# Shaping a minibinder for the chi subunit of DNA polymerase III

The binder covers a patch of helices, loops and a short stretch of strand on the chi subunit of DNA polymerase III from Pseudomonadota. Aromatic, polar and charged side chains share this surface.

Target sequence: MTEIAFHFNIPDRIAYLSRLLRKAVGRSDSIVVVAEAAALDKLDRKLWELSATDFIGHWREGQDAGTVTEAMQERARVWLTEDVGSCPRHDVLVSLMPQVPAGFEQFARLIEVVSLDEADRAQARERWRYYTSRGYQIQRHDVQVKG

Starting binder, 79 residues: NKLSKKEKEKIANIVIRLNKRAAEILVELGIEPSDKQLRKLVKENLDFVSANAEQFSEKEIDKLVKIFKKEIKEKKAQQ

A model of the two together, with the target as the first chain:
Amino acid sequence: MTEIAFHFNIPDRIAYLSRLLRKAVGRSDSIVVVAEAAALDKLDRKLWELSATDFIGHWREGQDAGTVTEAMQERARVWLTEDVGSCPRHDVLVSLMPQVPAGFEQFARLIEVVSLDEADRAQARERWRYYTSRGYQIQRHDVQVKG
Amino acid sequence: NKLSKKEKEKIANIVIRLNKRAAEILVELGIEPSDKQLRKLVKENLDFVSANAEQFSEKEIDKLVKIFKKEIKEKKAQQ
Repeated sequence: MTEIAFHFNIPDRIAYLSRLLRKAVGRSDSIVVVAEAAALDKLDRKLWELSATDFIGHWREGQDAGTVTEAMQERARVWLTEDVGSCPRHDVLVSLMPQVPAGFEQFARLIEVVSLDEADRAQARERWRYYTSRGYQIQRHDVQVKG
Repeated sequence: NKLSKKEKEKIANIVIRLNKRAAEILVELGIEPSDKQLRKLVKENLDFVSANAEQFSEKEIDKLVKIFKKEIKEKKAQQ
């Protein structure tokens, strides 16, 4: 049964996620990030910025398939997608979606990332209700801004 | 398994495309990596693209770095 964690009070979800993904590179897990295109654009740019000093191999769904090797799909530590249905690995799912991400049940872990924005928090409470109504236990991780 | 010349060319072309994307972003952000950083990124992209990246010689890597530096220079000129 998927282990679900909510990471709350995040002022900049893209910056937070890039740090989370960077830590995960030192682990054996693959990570799928499901989000809307605009958020994936920002994350893709951030990952290439970081790769100038610390490489983070990532693959984004929608790239020209003729330029993607089998090795890239197997070795990608980070997979960026708008739809998890095409993903080859199901270790960790990170969601930036406003709705419950379809297909999350396939993953060993789901990480929900919730900003400080009240509309985002309201939507996150609805996703929380969905998970709890289905019998999932949710771990709460309150992320505080230090600065 | 030893990579053929054709297989190395295909892998190299994919790495060039990845480096082109990286060059666009680095230039937009005003980031100027050192030669050492560019070579590291080329080696990491080769490892990412191919299970047999160790078969690329230092000369072949030098060529990829030279292409990457040229791409960055061209993108800077377009801004």

Every structure and every change in binding here comes from computation, not measurement. Each round mutates the template, meaning the best binder so far.

## Round 1: I31→H

Binder I31 sits in a loop. The starting design has no reliable placement on the target, so its contacts are unknown. How would you characterise binding after I31→H?

Predicted binding is about unchanged. The placement stays uncertain, and we keep the starting template.

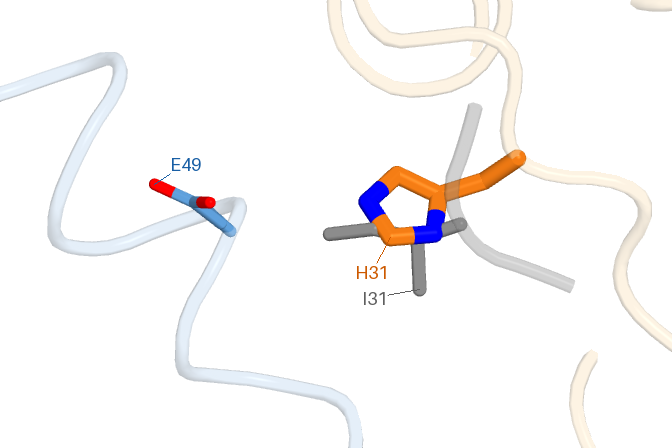
I31→H near target E49, with the old side chain gray, the new one orange and the target residue blue. Throughout, dashed lines are the polar contacts of just the one model drawn; only those that persist from model to model count as bonds in the text.

## Round 2: L18→F and R21→E

Both positions lie in the binder's first helix, with no partners we can assign. Keep or toss?

Toss; predicted binding worsens. Without a trustworthy complex, we cannot say why.

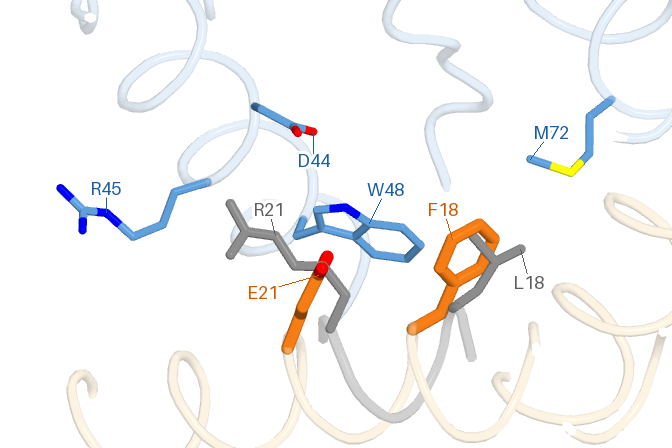
L18→F and R21→E, with target D44, R45, W48 and M72.

## Round 3: F48→W

Binder F48, its contacts also unknown, lies in the second helix. What does a larger ring do to the bound state?

The bound state is predicted to be destabilised. Neither version docks convincingly, so contacts offer no explanation.

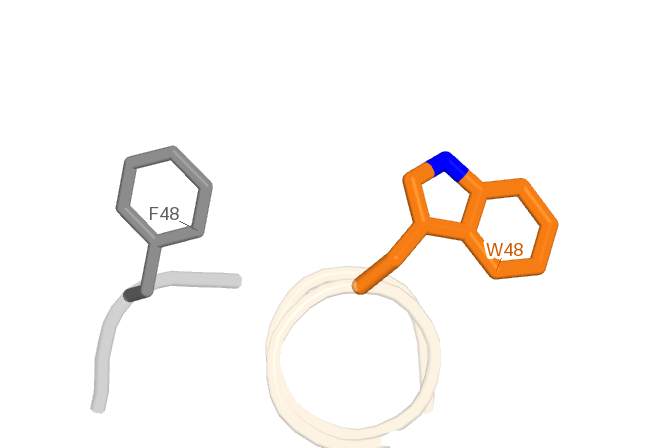
F48→W, with the old binder laid onto the new pose and no target residue close enough to draw.

## Round 4: A22→F and A51→P

Binder A22 is in the first helix and A51 in a loop, neither with known partners. Is binding tightened or loosened?

Greatly tightened, by the look of the prediction, and this becomes the template. Binder F22 rests against target W48, S51, A52 and F55, while P51 grazes target A71 and R75. The ring may supply a hydrophobic anchor and proline may stiffen the loop, but we cannot divide the credit.

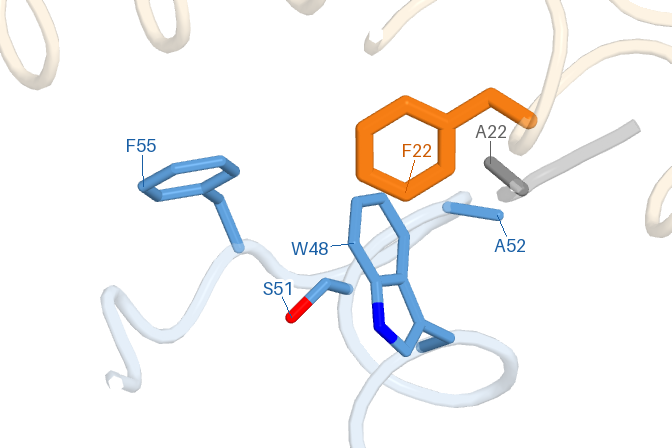
A22→F, with target W48, S51, A52 and F55.

## Round 5: F48→E

Binder F48 now nestles among target F55, G57, M72, R75 and A76. What would glutamate mean for target engagement?

Much weaker engagement is predicted, and the binder loses its defined placement. A charged carboxylate is probably a poor substitute for a ring on this largely nonpolar patch.

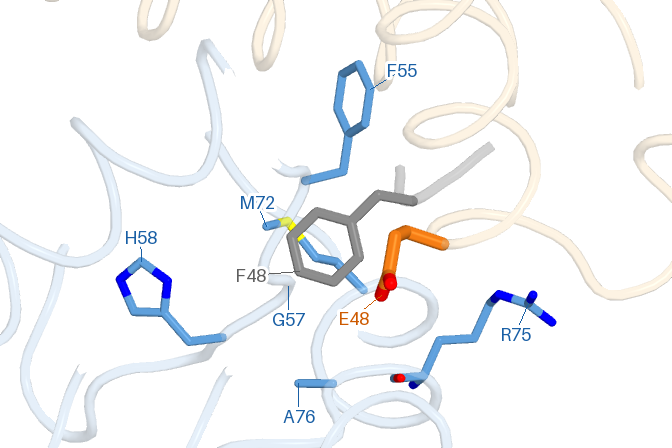
F48→E, with target F55, G57, H58, M72, R75 and A76.

## Round 6: F22→H and N45→K

Binder F22 meets target W48, S51, A52 and F55, while N45, in the second helix, only brushes target F55. How does binding fare?

Predicted binding improves, and both mutations enter the template. H22 keeps target W48 and S51, and K45 lies against target F55, perhaps through lysine's long hydrocarbon stem. Binder I14 and I31 reach target M72 and A52 respectively. Binder K40 gains a hydrogen bond to the target backbone at T53, while binder R17 loses one at G66. Either mutation could drive the improvement.

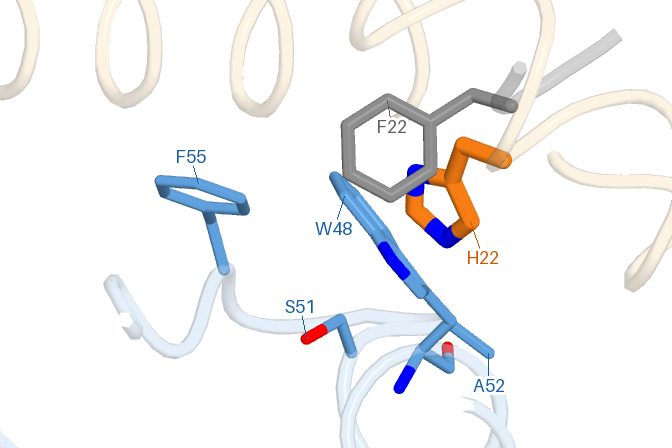
F22→H, with target W48, S51, A52 and F55.

## Round 7: N13→K

Binder N13, in the first helix, makes no lasting contact with the target. Is lysine one to keep or toss?

Toss; computed binding worsens sharply, and the docking becomes uncertain. No contact of N13 accounts for this.

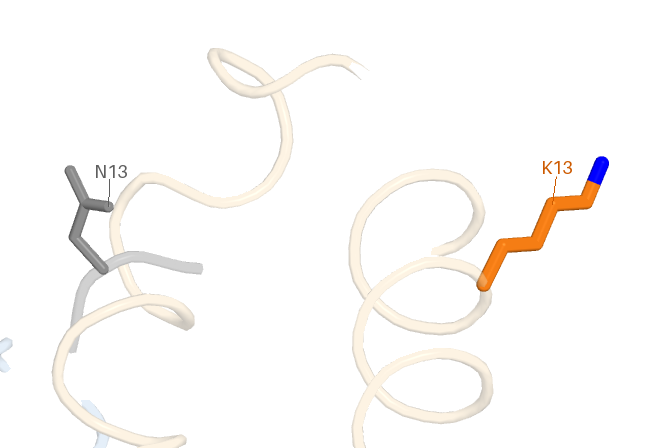
N13→K laid onto the template's pose, with no target residue close enough to draw.

## Round 8: H22→A and P51→A

Binder H22 leans on target W48 and S51, and P51 skims target A71 and R75. How does restoring both alanines affect the bound state?

The modelled bound state is strongly destabilised, with no dependable placement. Lost ring packing, a looser loop or both could be responsible.

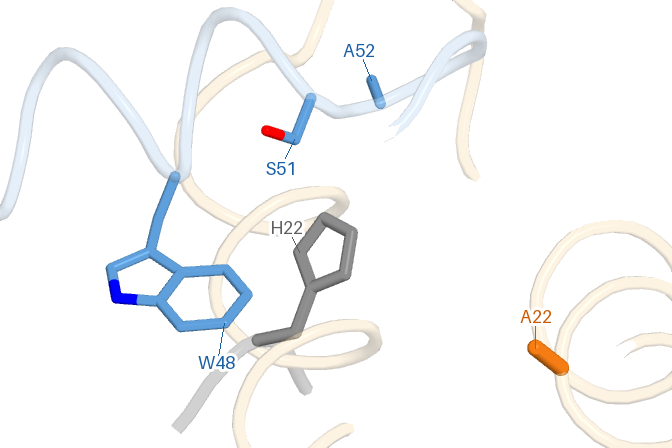
H22→A laid onto the template's pose, with target W48, S51 and A52.

## Round 9: K43→L and K45→Q

In the binder's second helix, K43 has no regular target partner, and K45 rests on target F55. Does binding tighten or loosen?

It loosens greatly in the prediction. L43 remains unengaged and Q45 still meets target F55, but binder I31 and L41 lose their packing on target A52 and D54 respectively. Removing positive charge near acidic target D54 may matter, though the mutated residues' own contacts explain little.

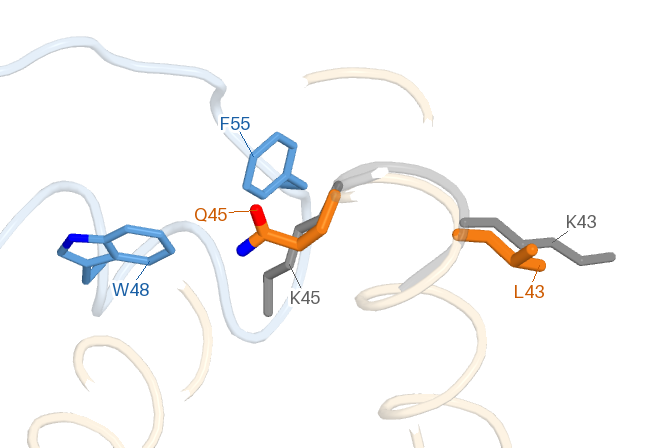
K43→L and K45→Q, with target W48 and F55.

## Round 10: P33→D and L41→I

Binder loop residue P33 grazes target A52, and L41, in the second helix, presses on target D54 and F55. What do you predict for engagement?

Expect far weaker engagement. D33 still grazes target A52, but I41 leaves target D54 and F55 and merely brushes S51 and A52. Isoleucine's branching near the backbone may spoil the fit, or losing proline may unsettle the loop. New contacts elsewhere do not compensate.

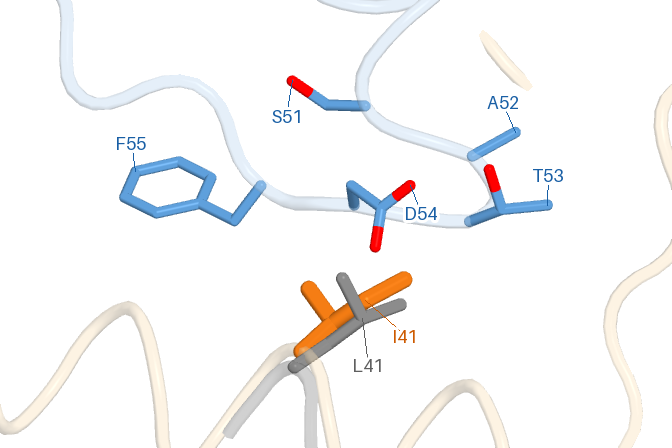
L41→I, with target S51, A52, T53, D54 and F55.

## Round 11: K45→H and F48→P

Binder K45 and F48 both touch target F55, and F48 also reaches target G57, H58, M72, R75 and A76. What is the binding outcome?

Predicted binding is severely impaired, with no settled placement. Proline removes the aromatic ring and may distort the second helix, although H45 could contribute too.

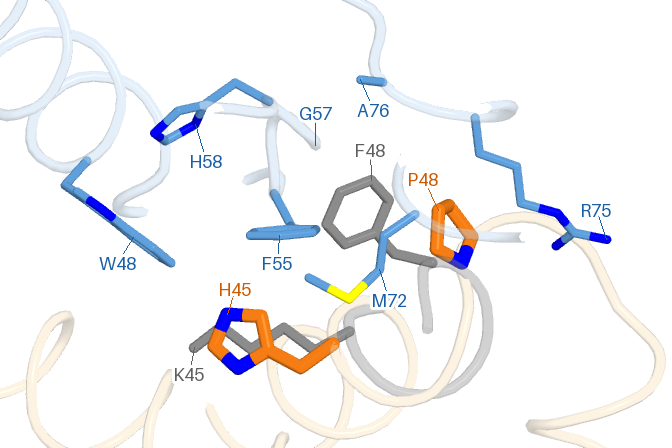
K45→H and F48→P laid onto the template's pose, with target W48, F55, M72 and R75 among the residues drawn.

## Round 12: H22→E and P51→A

Binder H22 sits against target W48 and S51, while P51 lightly touches target A71 and R75. Would you keep this pair of mutations or toss it?

Toss it; predicted binding is far worse, and no clear docking emerges. Glutamate may be unable to replace a ring against target W48, but the missing proline again clouds the explanation.

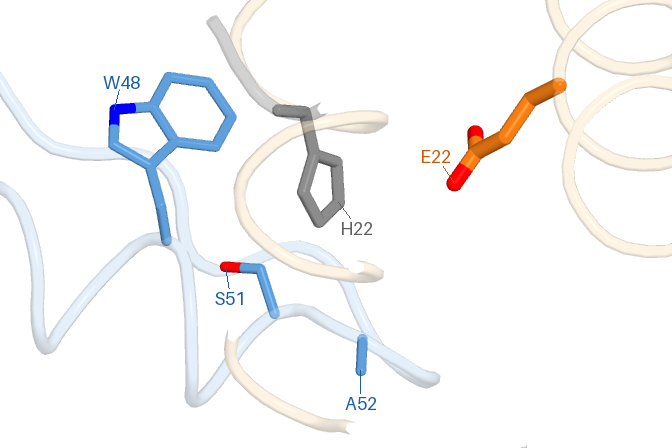
H22→E laid onto the template's pose, with target W48, S51 and A52.

## Round 13: Q37→H and F48→L

In the binder's second helix, Q37 skims target T53, and F48 covers the patch around target F55 and M72. What happens to the bound state?

It is predicted to be greatly destabilised. H37 packs more closely on target T53, but L48 retains only target F55, R75 and A76, losing G57, H58 and M72. Leucine is hydrophobic yet probably too small here, though H37 may share the blame.

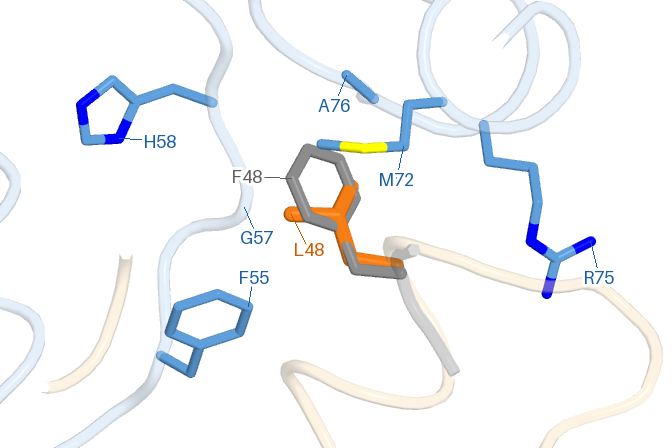
F48→L, with target F55, G57, H58, M72, R75 and A76.

## Round 14: L18→F

Binder L18, in the first helix, lies against target W48. With phenylalanine, is binding tightened or loosened?

Tightened greatly, the prediction suggests, and F18 joins the template. It keeps target W48 and adds W59 and M72, so the larger ring plausibly bridges these hydrophobic side chains. Binder Q37 also gains hydrogen bonds to the target backbone at A52 and T53, while binder I14 and R17 give up packing contacts.

Why the contrast with round 2? There, R21→E or the poorly docked template may have masked the benefit.

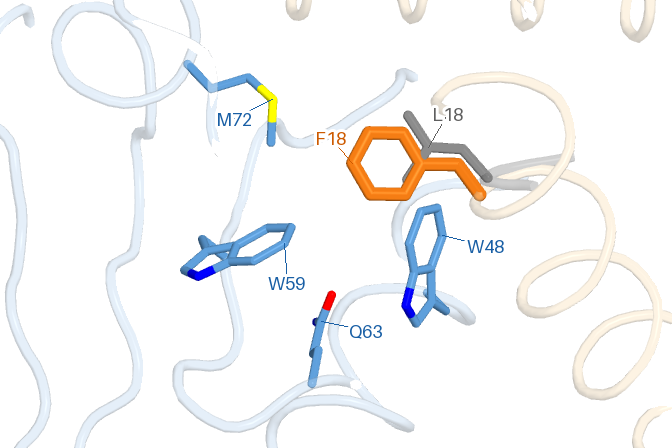
L18→F, with target W48, W59, Q63 and M72.

## Round 15: K40→H

Binder K40, in the second helix, forms a salt bridge with target D54 and a hydrogen bond to the backbone of target T53. What follows for engagement?

Computed engagement is much weaker. H40 only hydrogen-bonds to target D54, and binder F18 slips off target W59. Histidine, shorter and mostly neutral, probably lacks the reach and charge that suit this loop.

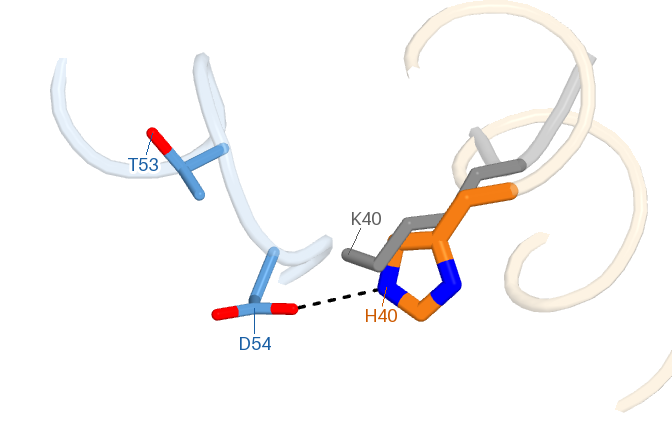
K40→H, with target T53 and D54.

## Round 16: R21→A and H22→D

Binder R21 forms a salt bridge with target D44 and lies on target W48, close to the like charge of target R45. Binder H22 touches target W48 and S51 and hydrogen-bonds to the W48 backbone. How would you characterise the outcome?

Predicted binding is greatly impaired. A21 has no lasting partner, D22 shifts to target A52, and binder F18 loses target W59. Breaking the salt bridge and uncovering target W48 are both plausible causes.

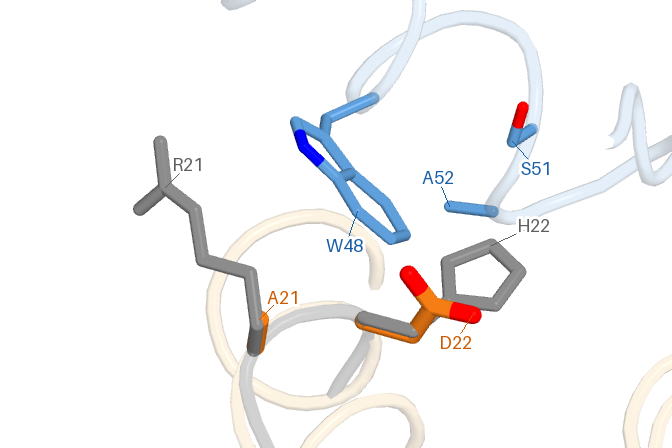
R21→A and H22→D, with the old binder laid onto the new pose beside target W48, S51 and A52.

## What the target wants

The best design comes from round 14. It carries L18→F, A22→H, N45→K and A51→P, and is predicted to bind far better than the start.

Final sequence: NKLSKKEKEKIANIVIRFNKRHAEILVELGIEPSDKQLRKLVKEKLDFVSPNAEQFSEKEIDKLVKIFKKEIKEKKAQQ

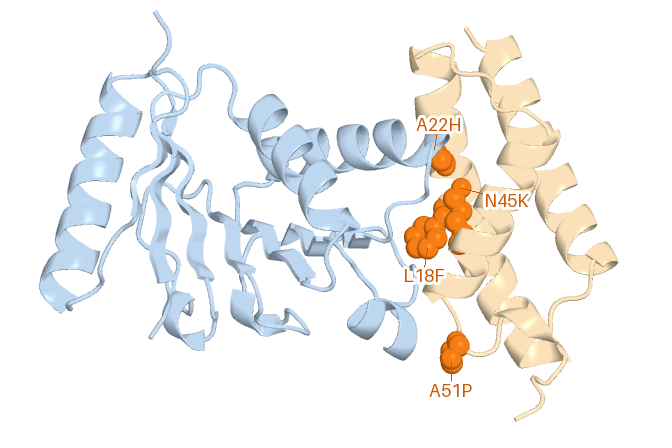
The final complex, with the target pale blue, the binder pale orange and side chains that differ from the start as orange spheres.

The predictions favor rings on the target's hydrophobic surfaces: binder F18 across target W48, W59 and M72, binder H22 against target W48 and S51, and binder F48 among target F55, M72 and R75. They also favor long, positive side chains facing the acids, with binder K40 at target D54 and, less certainly, binder R21 at target D44. Binder L41 and K45 cover target F55, and binder P51 may steady its loop, though these were only changed alongside other positions.

The predictions disfavor glutamate at binder position 48, histidine at 40 and, for unclear reasons, lysine at 13. Paired mutations also caution against leucine or proline at 48, isoleucine at 41, and alanine or acidic residues at 21 and 22.